# Substitutions in a minibinder against NrdR

Target, the transcriptional repressor NrdR from Clostridia: MKCPVCNYHDSRVLDSRPVDDDASIKRRRECPMCGKRFTTYEVVDTVPIDVVKRSGKHEFFDKHKLMLGIQRACQKRPVNAEVIAASIEAELQNSIVNEVTSHDIGEMVLKRLRDIDIVSYIRFASVYREFTDIDSFMEEIRSLSKGRPRKPKKSAEAKTEEKTEESGEGTKKSAT

Starting minibinder, 69 residues: QEILSIFDFLDILIDALINGKLDSMKKLKKSFEEQKEYWEEDNEEDSEDDKKLLKLISKVIEKFIKENQ

In silico complex, binder last:
Amino acid sequence: MKCPVCNYHDSRVLDSRPVDDDASIKRRRECPMCGKRFTTYEVVDTVPIDVVKRSGKHEFFDKHKLMLGIQRACQKRPVNAEVIAASIEAELQNSIVNEVTSHDIGEMVLKRLRDIDIVSYIRFASVYREFTDIDSFMEEIRSLSKGRPRKPKKSAEAKTEEKTEESGEGTKKSAT
Amino acid sequence: QEILSIFDFLDILIDALINGKLDSMKKLKKSFEEQKEYWEEDNEEDSEDDKKLLKLISKVIEKFIKENQ
């Protein structure tokens, strides 16, 4: 660490202590050239998660925006939008990728809602997914009501349904 | 007739899809047409999302009736 007084290229660490609930390291340093003592803080460099919208626009992941979107879709339902949004943030932060699609985020929401409340799941899906295949939507509803995923008919179309899931748009620009 | 919330209507629609009764779905279609203008003009915060849901509901009802005539 360069000395802030004499610009000597190095400094020695005299003391290191965790601060801010272990989120930062406070270090006391001394310049071996001029003897100046100074303090530095070491923080984790967080790389923002980039969300690629269906329009092709990019925005940073915002847990609060996601929470508000879930709250609107699940209004008057027994769904804790804050818990869902926090769970998704944790999964994204533990990912090795710094970029996700709004489709991926929407599917993460739907996966959690499926186990919590089927009406909330369907309402969020209706806004988030652009259903081009009504048959697939109707079959999914029947599968959820029985408590089992419906097996696809024995044909190639079942894999096409999975393939088109990336087209979902969960972003409500008017919500911001 | 009583005006349902869109959530209450959706619950009834899901039950009708599962039970597969054409007469029930025809009654739901009539109820939907009578109520959809009310839901479109509702002062809900996110009326664009409600319009998308209403379009989906309409398509599902029409498809079921067409296939079960």

The site combines a hydrophobic surface (target Ile122, Val127, Ile134, Phe137, Met138 and Ile141) with charged target residues Arg72, Arg123 and Asp135. The binder meets it mainly through helices 1 and 3. All structures and outcomes here come from computational prediction, and real binding may differ.

## 1. L56K, K59D, K63Y

Together, L56K, K59D and K63Y are predicted to weaken binding. In the starting binder, Leu56 lies against target Ser126, Phe131 and Phe137, Lys59 touches target Ile134, and Lys63 forms a salt bridge with target Asp135. The variant has no reliable placement, but adding charge beside aromatic rings and removing the bridge are plausible costs.

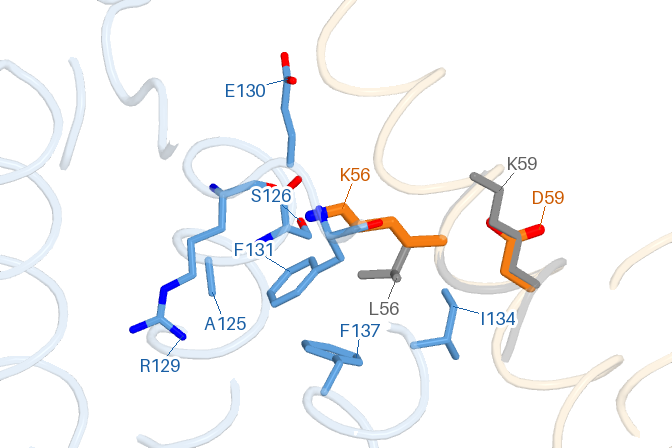
L56K and K59D overlaid on the earlier pose, with old side chains gray, new ones orange, and target residues including Phe131, Ile134 and Phe137 blue. Only one of the repeated predictions is pictured each time, with dashes for its possible hydrogen bonds; the text goes by what most predictions agree on, which may be fewer bonds.

## 2. D46N, I57M

With D46N and I57M, the design is predicted to bind better. The binder's loop residue 46 gives up its salt bridge to target Arg72 but still touches it, while position 57 in helix 3 has no lasting target contact before or after. The binder shifts, bringing its Ile18 against target Ile141. These contacts do not clearly explain the gain. This becomes the working design.

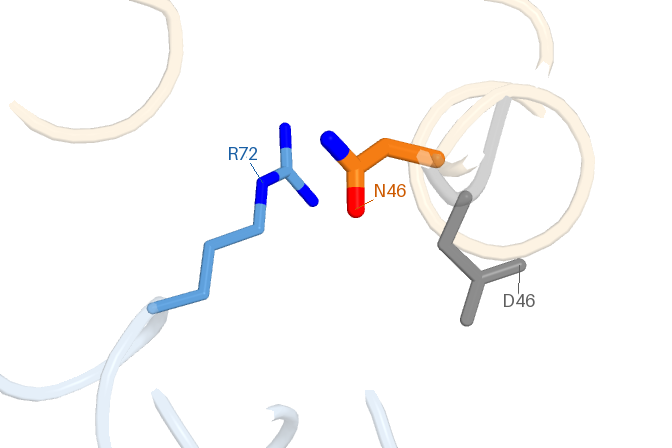
D46N beside target Arg72, with the old binder overlaid on the new pose.

## 3. L4A, D11Y, D50L

L4A, D11Y and D50L are expected to make a much weaker binder. Binder Leu4 has no stable target partner, but Asp11 and Asp50 pair with target Arg123 and Arg72, respectively. The new pose is uncertain; losing both carboxylates probably suits this basic region poorly.

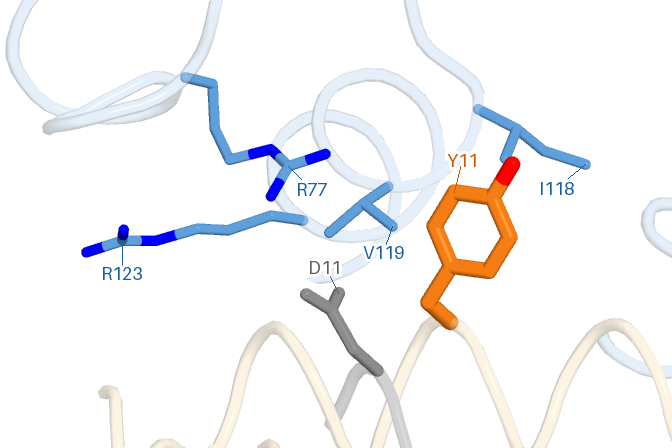
D11Y with target Arg77, Ile118, Val119 and Arg123.

## 4. I6V, L17R, D50M

Combining I6V, L17R and D50M is predicted to weaken binding greatly. Binder Ile6 only grazes target Arg72, and Leu17 brushes target Met138 and Arg142. No dependable pose emerges, but methionine cannot keep the salt bridge to target Arg72, and the new arginine may repel target Arg142.

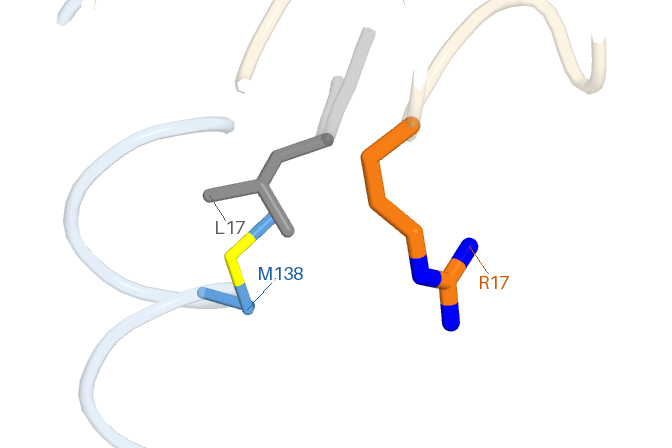
L17R beside target Met138.

## 5. L10Q, D11S

The design carrying L10Q and D11S is predicted to bind worse. Both original helix 1 residues engage target Arg123, Leu10 through packing and Asp11 through charge. Neutral polar replacements may loosen that hold, though their contacts cannot be assigned.

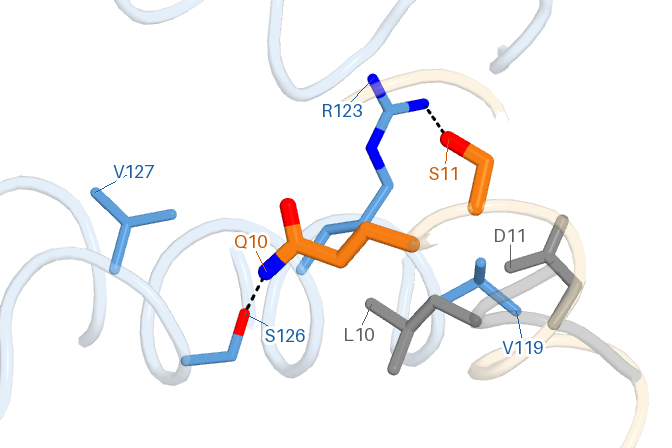
L10Q and D11S with target Val119, Arg123, Ser126 and Val127.

## 6. L17K, L53V, L56F

A weaker binder is expected from L17K, L53V and L56F. Binder Leu53 rests on target Ser126 and Val127, and Leu56 on target Ser126 and Phe137. Shrinking one and enlarging the other may spoil the fit, while binder Lys17 could bring positive charge near target Arg142. The pose is too uncertain to tell.

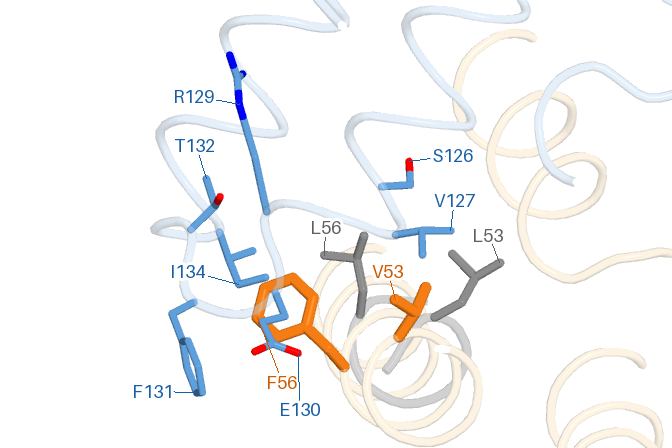
L56F and L53V overlaid on the earlier pose near target Ser126, Val127, Phe131 and Ile134.

## 7. N46D, L56A, K63F

N46D, L56A and K63F are predicted to weaken binding sharply. The first restores the binder's original loop aspartate. Although the variant cannot be placed reliably, alanine probably reaches less of target Phe137 than leucine does, and phenylalanine cannot replace the lysine's bridge to target Asp135.

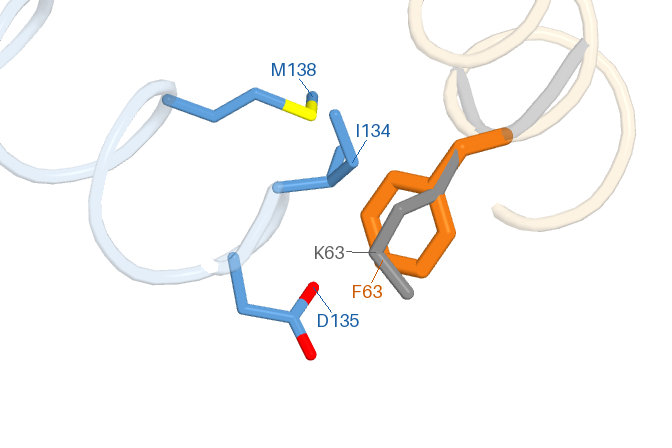
K63F overlaid on the earlier pose with target Ile134, Asp135 and Met138.

## 8. L17A, L53F, L56P

With L17A, L53F and L56P, the design is predicted to bind far worse. Binder Leu17 contributes little contact, whereas Leu53 and Leu56 cover target Ser126, Val127 and Phe137. The new contacts are unresolved, but proline lacks a backbone amide hydrogen and may disrupt helix 3.

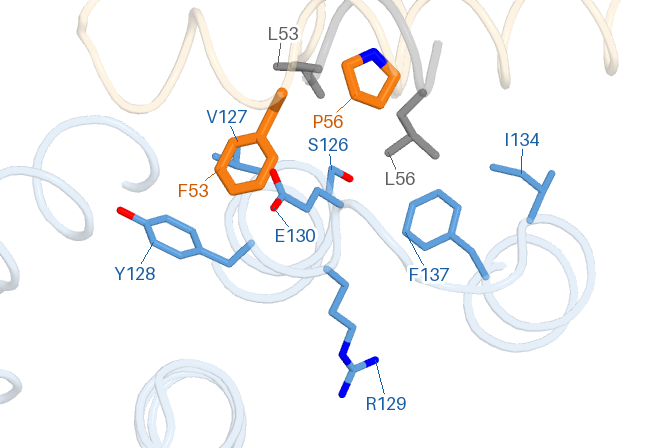
L53F and L56P overlaid on the earlier pose near target Ser126, Val127 and Phe137.

## 9. F7E, D8E, L56H

F7E, D8E and L56H are expected to give a weaker binder. Binder Phe7 lies across target Arg72, Ala73, Arg123 and Val127, and Asp8 pairs with target Lys76. Making binder positions 7 and 56 more polar may cost packing on both helices, though there is no trustworthy pose to confirm it.

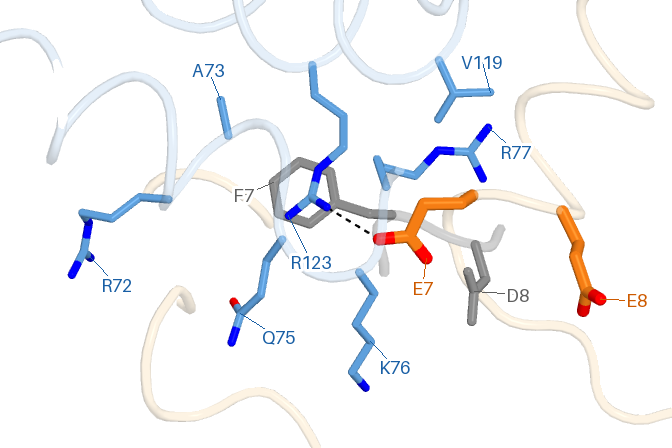
F7E and D8E near target Arg72, Lys76, Arg77 and Arg123.

## 10. L4V, L10E, L56E

Binding is predicted to weaken greatly with L4V, L10E and L56E. Binder Leu4 has no regular target contact, but Leu10 meets target Arg123 and Leu56 meets target Ser126 and Phe137. The variant's placement is unclear. Burying carboxylates at these packing positions is probably costly, even near an arginine.

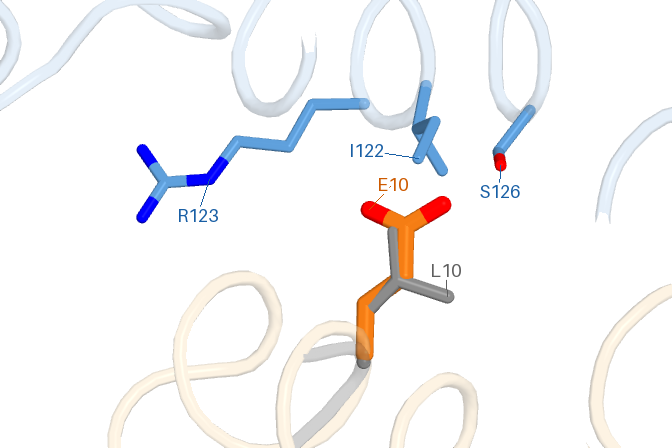
L10E overlaid on the earlier pose with target Ile122, Arg123 and Ser126.

## 11. F7A, D11E, L17V

The design carrying F7A, D11E and L17V is predicted to bind far better. Binder Ala7 touches target Arg77 in place of phenylalanine's broad contacts. Binder Glu11 bridges to target Arg77 instead of Arg123 and touches Val119, while binder Val17 settles against target Ile141 and Arg142.

The pose shifts: binder Leu10 gains target Val119 and Ile122, and binder Ile14 also gains Val119. Binder Asp8, Ile18 and Asn46 lose target Lys76, Ser145 and Arg72, respectively. Smaller side chains may let helix 1 sit better on the hydrophobic surface, but no single substitution can be credited. All three enter the working design.

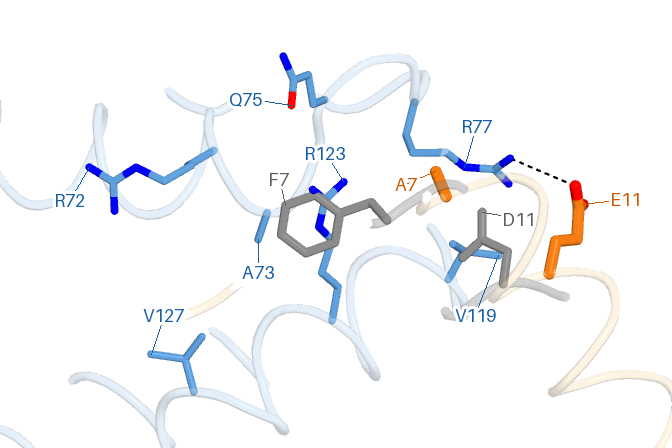
F7A and D11E near target Arg72, Arg77, Val119 and Arg123.

## 12. I18L, K51R, K59R

I18L, K51R and K59R are predicted to strengthen binding. Binder Leu18 keeps target Ile141 and adds Arg142, and binder Ile6 now reaches target Arg123. In helix 3, position 59 still touches target Ile134 and position 51 still lacks a stable target partner. The added helix 1 packing may explain the gain. The working design takes all three.

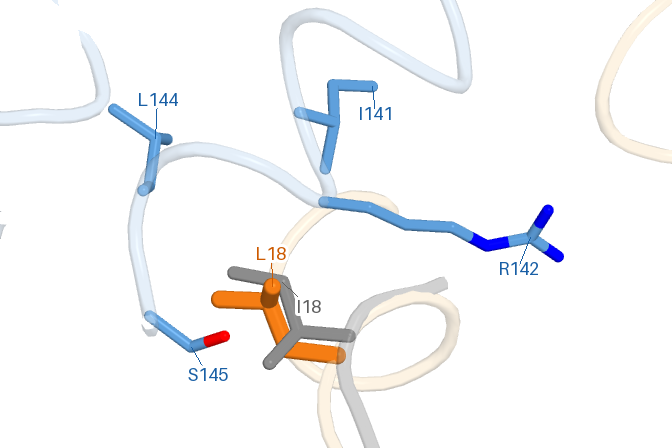
I18L with target Ile141, Arg142, Leu144 and Ser145.

## 13. A7R, D50E

A7R and D50E are expected to produce a much weaker binder. Binder Arg7 hydrogen-bonds to the backbone of target Gln75 but sits near the positive charges of target Lys76 and Arg123. Binder Asp50 bridges both target Arg72 and Arg123, whereas glutamate keeps only Arg123. Binder Ser5 and Ile6 also lose their contacts. Repulsion and lost interactions likely outweigh the new hydrogen bond.

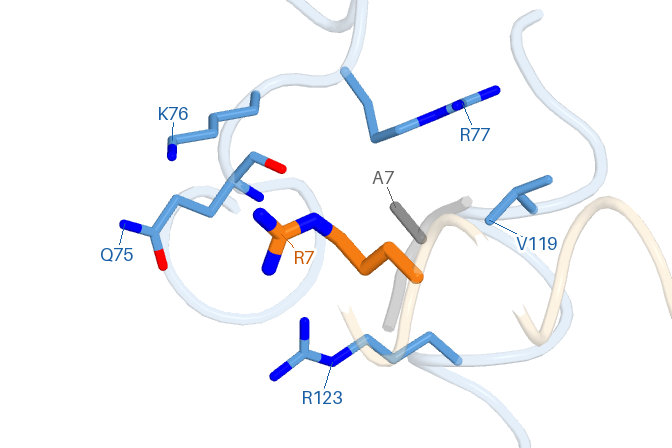
A7R near target Gln75, Lys76, Arg77 and Arg123.

## 14. D23E, K27E

D23E and K27E leave predicted binding about the same. Both lie in binder helix 2 and make no sustained target contact before or after, which probably explains why even a charge reversal is tolerated. Neither is carried forward.

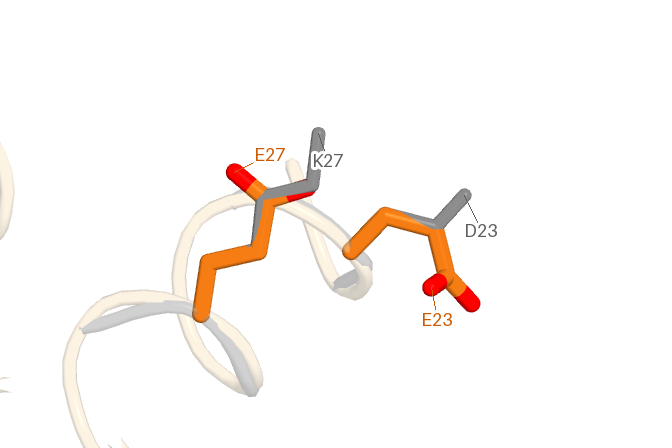
D23E and K27E, with the old binder overlaid on the new pose and no target residue near enough to draw.

## 15. A7W, L18F, V60M

With A7W, L18F and V60M, the design is predicted to bind much worse. Binder Trp7 adds target Ala73, Cys74, Val119 and Arg123, and Phe18 adds target Ser145. However, binder Met60 keeps only target Met138, losing Ile134 and Phe137. In the shifted pose, helix 3 gains target Ser126, but binder Ile14 loses target Ile141, and binder Ser5 and Ile6 disengage. The extra bulk seems to displace a better fit.

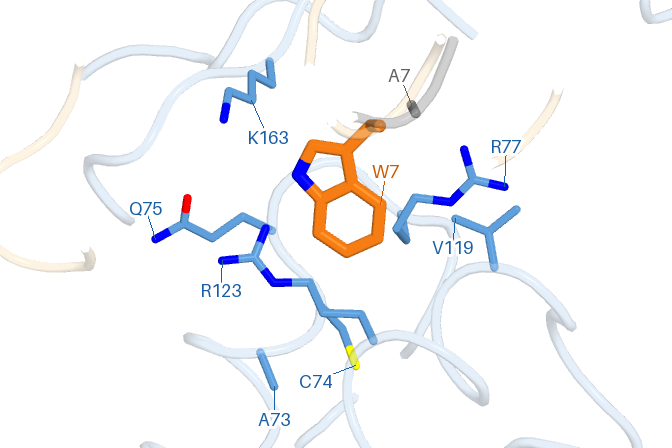
A7W near target Ala73, Cys74, Arg77 and Arg123, with the old binder overlaid on the new pose.

## 16. I6K, V17I

Pairing I6K with V17I is predicted to weaken binding considerably. Binder Lys6 loses the contact with target Arg123, and Ile17 keeps target Ile141 but not Arg142. The binder shifts, gaining contacts with target Ser126, Asp135 and Ser145 while its Ser5 and Ala7 leave target Lys76 and Arg77. Positive charge may push the start of helix 1 from this basic patch, though the larger residue at 17 could also contribute.

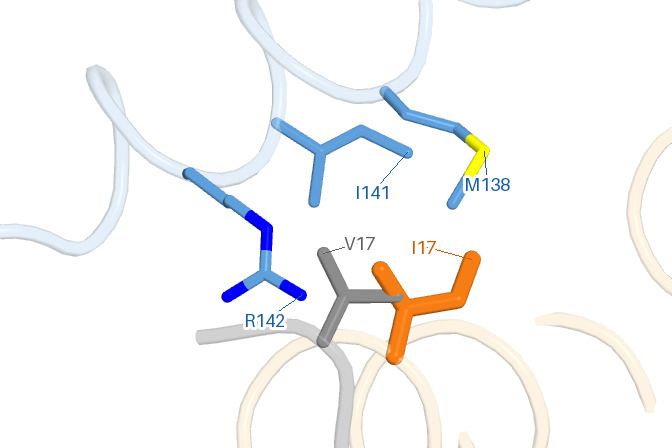
V17I with target Met138, Ile141 and Arg142.

## 17. E11D, D50L, V60N

E11D, D50L and V60N are expected to yield a far weaker binder. With no reliable pose, the reasons are inferred: aspartate has less reach toward target Arg77, leucine cannot form salt bridges with target Arg72 and Arg123, and asparagine is a polar mismatch for target Ile134, Phe137 and Met138.

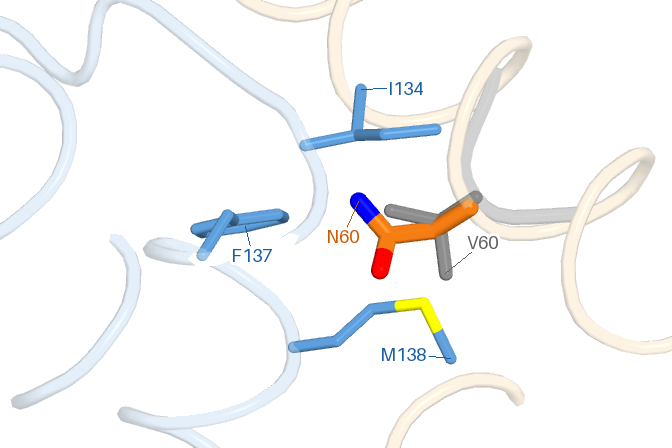
V60N overlaid on the earlier pose with target Ile134, Phe137 and Met138.

## What the predictions favor

The best overall is design 12, which carries F7A, D11E, L17V, I18L, D46N, K51R, I57M and K59R and is predicted to bind far better than the start.

Final sequence: QEILSIADFLEILIDAVLNGKLDSMKKLKKSFEEQKEYWEEDNEENSEDDRKLLKLMSRVIEKFIKENQ

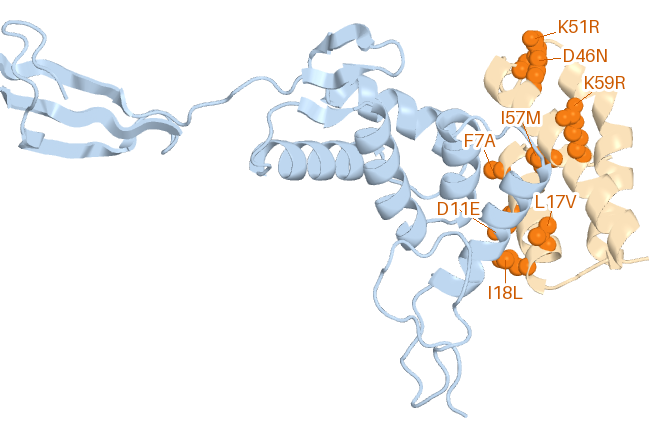
The final complex, with the target pale blue, the binder pale orange, and side chains that differ from the start as orange spheres.

The predictions favor aliphatic side chains of moderate size along both contacting helices. Binder Leu10, Ile14, Val17 and Leu18 cover target Val119, Ile122, Ile141 and Arg142. Binder Leu56 and Val60 cover target Ile134, Phe137 and Met138, while binder Ile6 and Leu53 rest on target Arg123. A small alanine suits binder position 7.

Around this packing, they favor complementary charges: binder Glu11 for target Arg77, binder Asp50 for target Arg72 and Arg123, and binder Lys63 for target Asp135.

Because the substitutions come in groups, preferences at single positions remain inferences. Within that limit, the predictions argue against replacing binder Asp50 or Leu56, adding positive charge at positions 6, 7 or 17, placing polar residues at 10 or 60, and adding bulk at 7 or 60.